# A nanobody against a GFA family protein

The starting design is a nanobody that meets its target, a GFA family protein from Gammaproteobacteria, mainly through its three complementarity-determining regions (CDRs). Its structure and those of its variants are modeled, so every effect on binding described here is a prediction rather than a measurement.

Target sequence: MITGSCLCGSVKYEIHGEVSDIVHCHCVTCRKAHGAAFSSVAAVKDSDFTLTSNHALGAFESSKGKMRYFCSNCGTQIYAKREGTPHIMEWFNGCEQPS

Starting binder: QVQLQESGGGLVQAGGSLRLSCAVSGSSFRIIIMGWYRQAPGKQREFVASIFSNGGTNYRDSVKGRFTISRDNAKNTVYLQMNSLKPEDTAVYYCNALVVDDSGGYEFENYWGQGTQVTVSS

A model of the two together, with the target as the first chain:
């Protein structure tokens, strides 16, 4: 089990089961959203991803049908979801577990 | 730049089997997920099965136990074995690859094949 949170702790999550390989994404939206040269990302099945605290969760539609979710209090990017897929894309910047 | 090429579709009687293949080619890409979606005439495209780069699989409930997704990493190819086919499985089947780190791109991208027709007669 992997756990993670935003910087301020208002958004928390758990990941149960396997994640995909972790890759670096250098696309424009990742660079701007993360304020960095790349993001570290893996796919997680919807059924394996649980928000355990989400009252501060914000959302931004970065391209048609794709939402990027972040903590509205501290700005930490949490995950992205594209409509019609059975998975989310997890940003490993908030992961509490070394892998 | 990523190209997906499906094969293996066709006409089959209910209860029969087909095996779909999707070969991925192109330059400079990293694929996290490969999978299959399908679209019947007049309907929205729907998820069928997917496989993570490290082997984790996911299936639409209505195909669980009948369809099996697998991949051959050496060939960059994903397969969908479809058993116990029903008329309701009739659709165009599209291969999909989710590519992350598409150099210079605006957003990480889903790439789609051209589709292969599967027709299941009663």

Residues are numbered sequentially along each chain, without an antibody numbering scheme. In CDR1, Ile32 and Ile33 rest on target strands, around Val23, Ala43, His87 and Met89. In CDR2, Phe52 covers the target's Val19, Ser20 and Ala43 through Lys45. In CDR3, Gly105 and Tyr106 make backbone hydrogen bonds with the target's Val28 and Thr29, Glu107 pairs with its Lys66 and Arg68, and Phe108 lies against its Cys25, Cys30, Met89 and Trp91. Every replacement is made in the binder, starting from the best design so far, called the parent sequence.

## 1. Positions 32, 53 and 56

The takeaway for isoleucine 32 to leucine, serine 53 to arginine and glycine 56 to aspartate is that predicted binding improves. Leu32 keeps the target's Val23 and exchanges Met89 for Val41. Arg53 trades serine's hydrogen bond to target Asp21 for contact with Val23 and a backbone bond to Ser20. Where glycine only grazed the target, Asp56 forms a salt bridge with its Lys45. That charge pairing plausibly helps, though no replacement is isolated. All three carry forward.

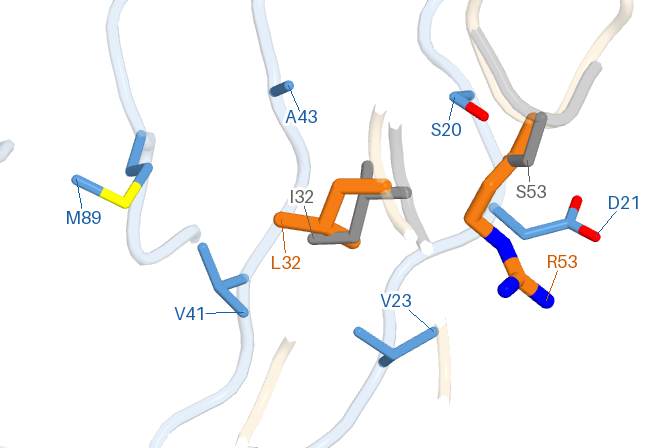
Isoleucine 32 to leucine and serine 53 to arginine near target Ser20, Asp21, Val23 and Val41, with old side chains gray, new ones orange and target residues blue. Each close-up shows one of several predicted models, with close polar atoms joined by dashes; the text counts only contacts that most of the models share.

## 2. Positions 53, 56 and 102

Against the parent sequence, arginine 53 to serine, aspartate 56 to glycine and aspartate 102 to arginine are predicted to leave a much poorer binder. Ser53 regains target Asp21, but the Lys45 salt bridge disappears. In CDR3, Asp102 hydrogen-bonds to target His26, whereas Arg102 finds no lasting partner. Either the reversions or the charge reversal could be responsible, and none is kept.

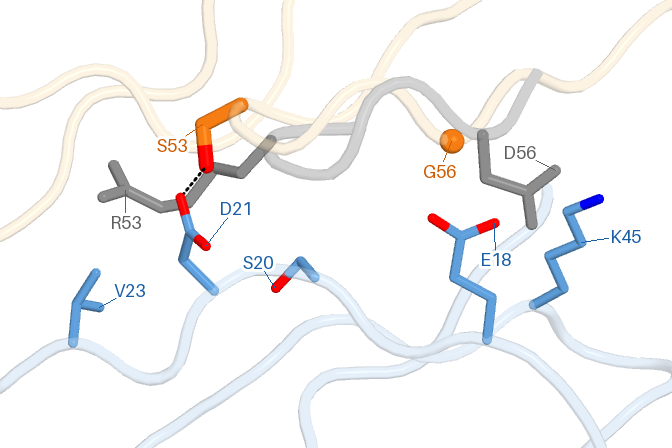
Arginine 53 to serine and aspartate 56 to glycine, with target Ser20, Asp21, Val23 and Lys45.

## 3. Positions 33, 101 and 104

For modeled binding, isoleucine 33 to phenylalanine, aspartate 101 to serine and glycine 104 to serine are very harmful. The variant cannot be placed reliably, so its contacts are unknown. In the parent, Ile33 meets target Ala43 and His87, Asp101 touches His26 and Cys27, and Gly104 skims Val28. A ring at 33 may crowd the interface, or the serines may disturb CDR3. The parent stands.

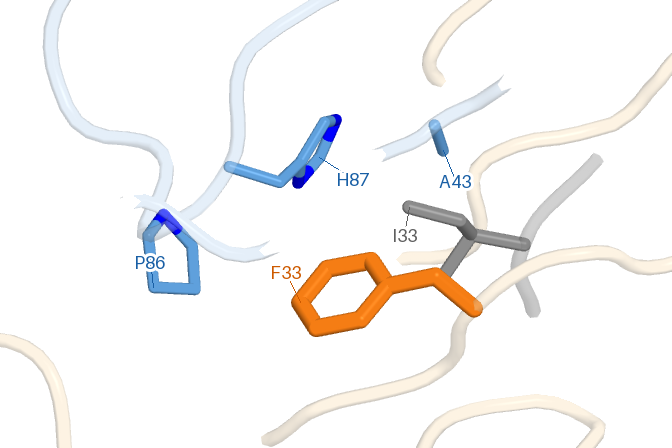
Isoleucine 33 to phenylalanine, with target Ala43, Pro86 and His87.

## 4. Position 106

Tyrosine 106 to tryptophan, compared with the parent sequence, is predicted to reduce affinity. The backbone bonds to target Val28 and Thr29 survive, but the larger ring no longer lies against Thr29. Farther away, binder Arg53 gains a salt bridge with target Asp21, while Leu32 and Phe52 lose the target's Val41 and Val44, respectively. This suggests a less snug overall fit, and tyrosine stays.

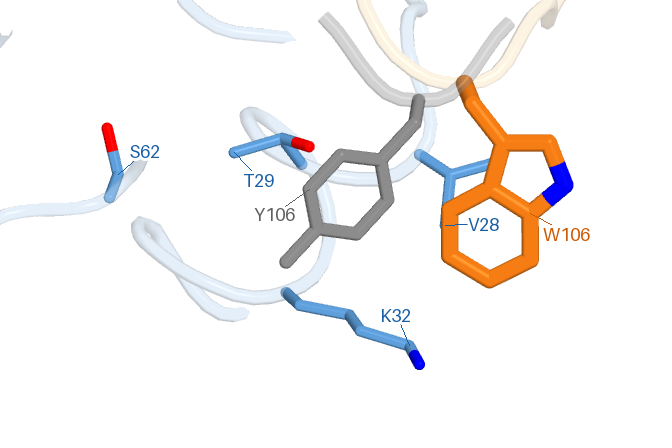
Tyrosine 106 to tryptophan, with target Val28, Thr29, Lys32 and Ser62.

## 5. Position 100

The valine 100 to isoleucine replacement seems to help in the prediction. This CDR3 side chain still rests on target Val23 and Cys25, though no longer on His24, and binder Asp101 loses its backbone bond to target His26. The contacts do not explain the gain; perhaps the extra carbon fills the nonpolar patch better. Ile100 joins the parent sequence.

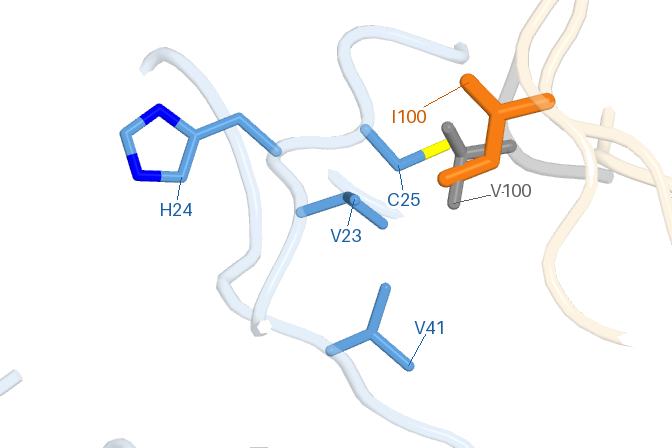
Valine 100 to isoleucine, with target Val23, His24, Cys25 and Val41.

## 6. Position 106

For tyrosine 106 to tryptophan, now alongside Ile100, the takeaway is that predicted binding deteriorates sharply. The residue loses its backbone bonds to target Val28 and Thr29 and only brushes Cys27. Binder Arg53 also leaves target Ser20 and Val23. In this background the loop apparently cannot seat the larger ring and keep its backbone pairing, so tyrosine remains.

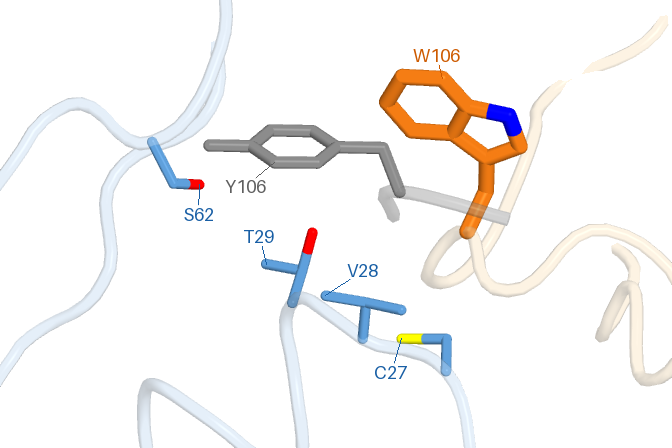
Tyrosine 106 to tryptophan, with target Cys27, Val28, Thr29 and Ser62.

## 7. Position 100

Against the parent sequence, isoleucine 100 to tyrosine is predicted to give a far weaker binder. Tyr100 retains target Val23 and Cys25 and adds a hydrogen bond to the His24 backbone. However, binder Leu32 loses target Val23 and Val41. The ring probably displaces its neighbor from their shared patch, a cost the new bond does not repay. Isoleucine stays.

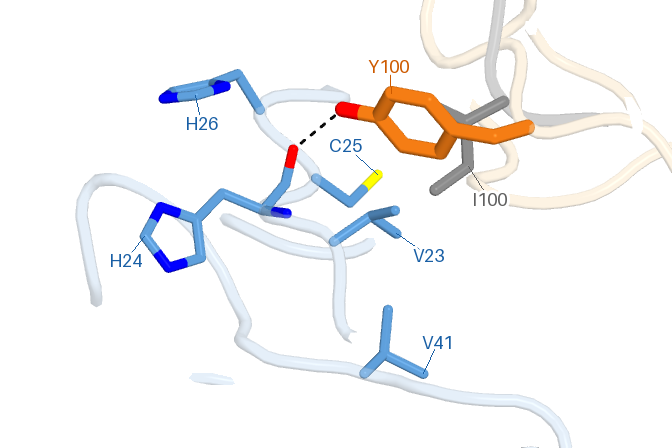
Isoleucine 100 to tyrosine, with target Val23, His24, Cys25 and Val41.

## 8. Positions 30, 106 and 107

Together, arginine 30 to glutamine, tyrosine 106 to arginine and glutamate 107 to lysine are strongly detrimental to predicted binding. No dependable arrangement emerges. In the parent, Arg30 bonds to the target's His24 backbone, Tyr106 holds its Val28 and Thr29, and Glu107 pairs with its Lys66 and Arg68. Bringing positive charge to that basic patch is a likely cause, though not an isolated one. The variant is dropped.

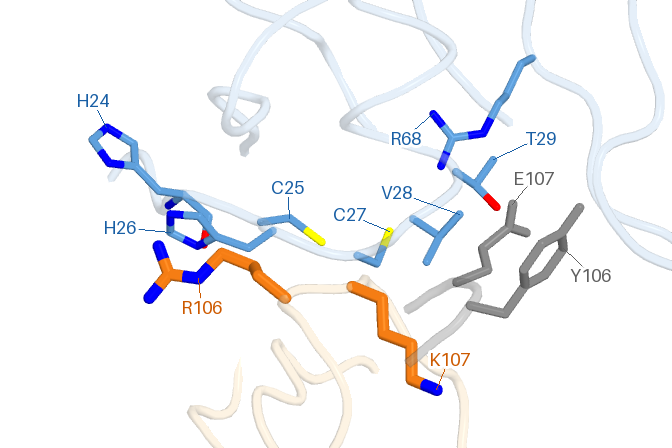
Glutamate 107 to lysine and tyrosine 106 to arginine, laid onto the parent's pose, with target Cys27, Val28, Thr29 and Arg68.

## 9. Positions 52, 100 and 108

Phenylalanine 52 to alanine, isoleucine 100 to leucine and phenylalanine 108 to aspartate are predicted to reduce affinity greatly. Ala52 no longer holds target Ala43, Val44 and Lys45, while Leu100 keeps Val23 and Cys25 and adds Val41. Asp108 abandons the target's Cys25, Cys30, Met89 and Trp91 for salt bridges with Lys66 and Arg82. Exposed charge pairs probably cannot replace the nonpolar surface the rings covered. The parent is retained.

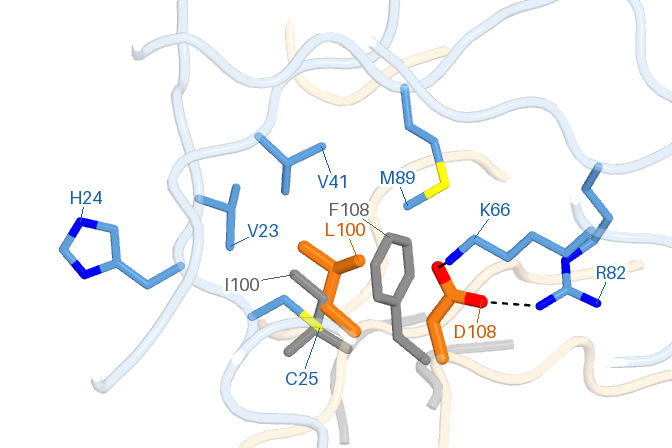
Phenylalanine 108 to aspartate and isoleucine 100 to leucine, with target Val23, Cys25, Lys66, Arg82 and Met89.

## 10. Positions 53, 54 and 108

The combination of arginine 53 to tyrosine, asparagine 54 to tyrosine and phenylalanine 108 to glutamate seems to hurt computed binding badly. The model gives no trustworthy placement. New rings may disrupt the CDR2 segment that bonds to target Ser20, and an acid again replaces the ring that covered target Met89 and Trp91. The effects cannot be separated, and nothing carries forward.

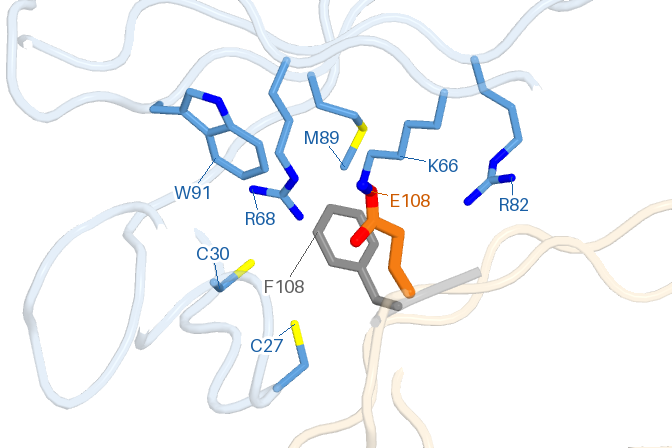
Phenylalanine 108 to glutamate, with target Cys30, Lys66, Arg82, Met89 and Trp91.

## 11. Positions 33, 58 and 107

With isoleucine 33 to phenylalanine, asparagine 58 to glutamine and glutamate 107 to leucine, the takeaway is that predicted binding falls steeply. The binder's position is uncertain. Leucine cannot reproduce glutamate's hydrogen bonds to target Ser62 and Ser63 or its salt bridges with Lys66 and Arg68. Phe33 is again a suspect, and the effect of lengthening residue 58, beside target Lys45, is unknown. The parent stands.

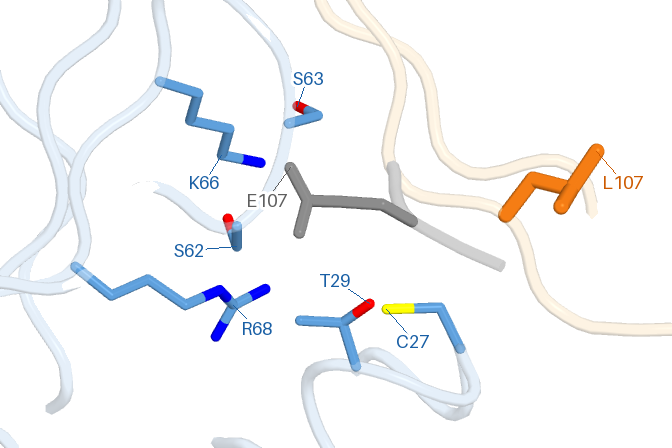
Glutamate 107 to leucine, laid onto the parent's pose, with target Ser62, Ser63, Lys66 and Arg68.

## 12. Positions 32, 33 and 58

Against the parent sequence, leucine 32 to serine, isoleucine 33 to valine and asparagine 58 to tyrosine are expected to leave a far poorer binder. Again no credible complex is obtained. Small, polar serine is ill-suited to cover target Val23 and Val41, but the smaller residue at 33 or the ring near target Lys45 could also contribute. The variant is set aside.

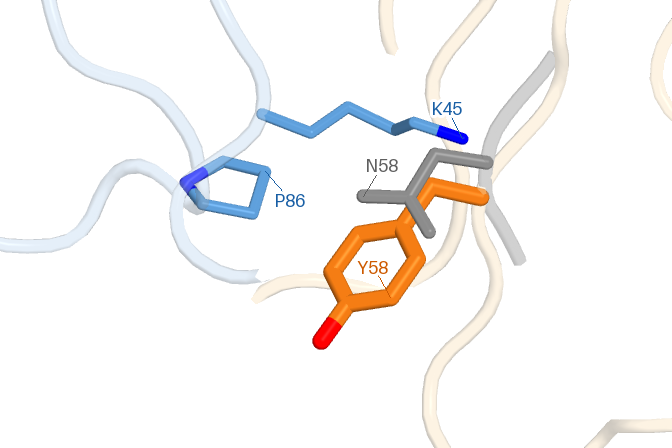
Asparagine 58 to tyrosine, with target Lys45 and Pro86.

## 13. Position 58

For predicted binding, asparagine 58 to leucine is essentially inconsequential. Leucine keeps contact with target Lys45 and adds Pro86, while small gains and losses occur elsewhere. The position appears to accept either a polar or a nonpolar side chain of this size. Asparagine stays.

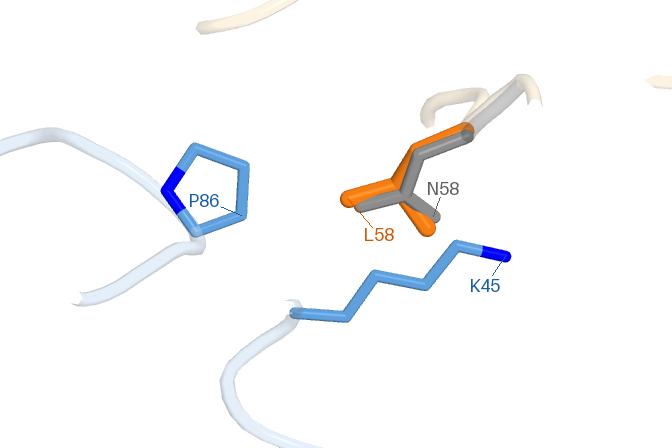
Asparagine 58 to leucine, with target Lys45 and Pro86.

## 14. Positions 30, 33 and 106

Arginine 30 to lysine, isoleucine 33 to valine and tyrosine 106 to tryptophan, compared with the parent sequence, are predicted to enhance affinity. Lys30 exchanges a bond to the target's His24 backbone for contact with Val23. Val33 keeps target His87 but releases Ala43, and binder Phe52 now reaches His87 too. Trp106 preserves the backbone pairing with target Val28 and Thr29 and adds a hydrogen bond to Thr29.

Tryptophan alone was unfavorable twice, so the smaller CDR1 side chains may let the binder settle in a way that accommodates it. The gain belongs to the combination, which becomes the parent sequence.

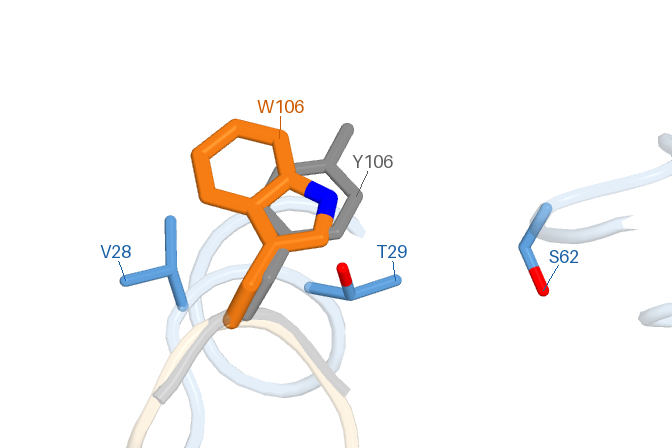
Tyrosine 106 to tryptophan, with target Val28, Thr29 and Ser62.

## 15. Position 105

The glycine 105 to serine replacement seems to hurt predicted binding. Residue 105 loses its backbone bond to target Val28, and neighboring Trp106 slips from the target's Val28 and Thr29 toward His26 and Cys27. Glycine permits backbone angles that other residues disfavor, and this turn may need them. It is retained.

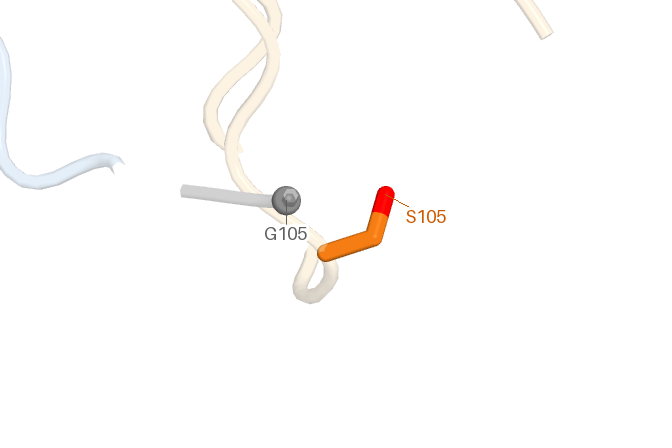
Glycine 105 to serine, with no target residue close enough to be drawn.

## 16. Positions 32, 56 and 105

The takeaway for leucine 32 to arginine, aspartate 56 to glutamate and glycine 105 to proline is that predicted binding deteriorates greatly. Arg32 gives up target Val41 and forms a salt bridge with Asp21. Glu56, like aspartate, pairs with target Lys45 near the like-charged Asp48. Pro105 bonds through its backbone to target Thr29 instead of Val28. The whole binder shifts, and its Val33 and Phe52 lose target His87. A charge on the valine patch and a stiffened turn are both plausible causes. The parent stands.

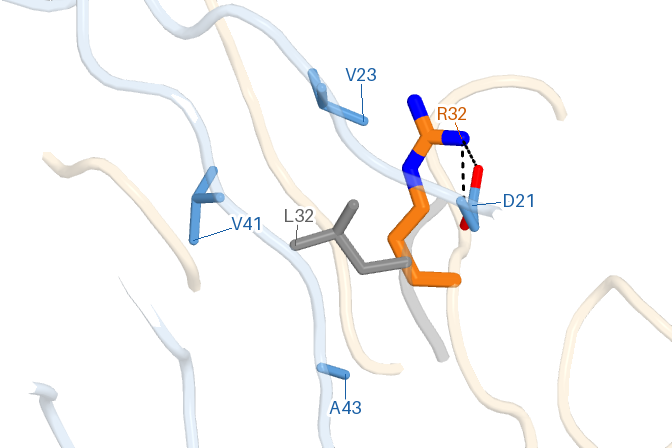
Leucine 32 to arginine, with target Asp21, Val23, Val41 and Ala43.

## What the target asks of a binder

The best design is variant 14, which carries Lys30, Leu32, Val33, Arg53, Asp56, Ile100 and Trp106. Its interface is modeled with confidence, and it is predicted to bind far better than the start.

Final binder: QVQLQESGGGLVQAGGSLRLSCAVSGSSFKILVMGWYRQAPGKQREFVASIFRNGDTNYRDSVKGRFTISRDNAKNTVYLQMNSLKPEDTAVYYCNALVIDDSGGWEFENYWGQGTQVTVSS

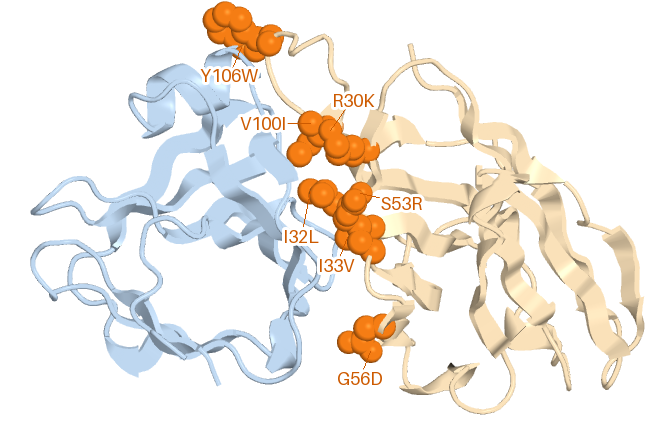
The final complex, with the target pale blue, the binder pale orange and side chains that differ from the start as orange spheres.

The predictions favor medium-sized aliphatic side chains at binder positions 32 and 100, over the target's Val23, Cys25 and Val41, and a compact one at 33, against His87. They favor keeping Phe52 on the target's Ala43 to Lys45 strand and Phe108 on its Cys25, Cys30, Met89 and Trp91.

Around these nonpolar contacts, the favored charges complement the target: Glu107 faces its Lys66 and Arg68, Asp56 its Lys45, and Arg53 its Asp21. Gly105 and an aromatic residue at 106 support backbone pairing with target Val28 and Thr29, although tryptophan is favored only in company with Lys30 and Val33. Position 58 tolerates leucine as well as asparagine.

The predictions argue against a ring at 100 and against replacing Gly105. Less directly, because the evidence comes from combined replacements, they also disfavor a ring at 33, polar or charged residues at 32 and 108, and removal of the acid at 107. A new hydrogen bond or salt bridge appears to be a poor trade when it costs nonpolar contact or backbone pairing.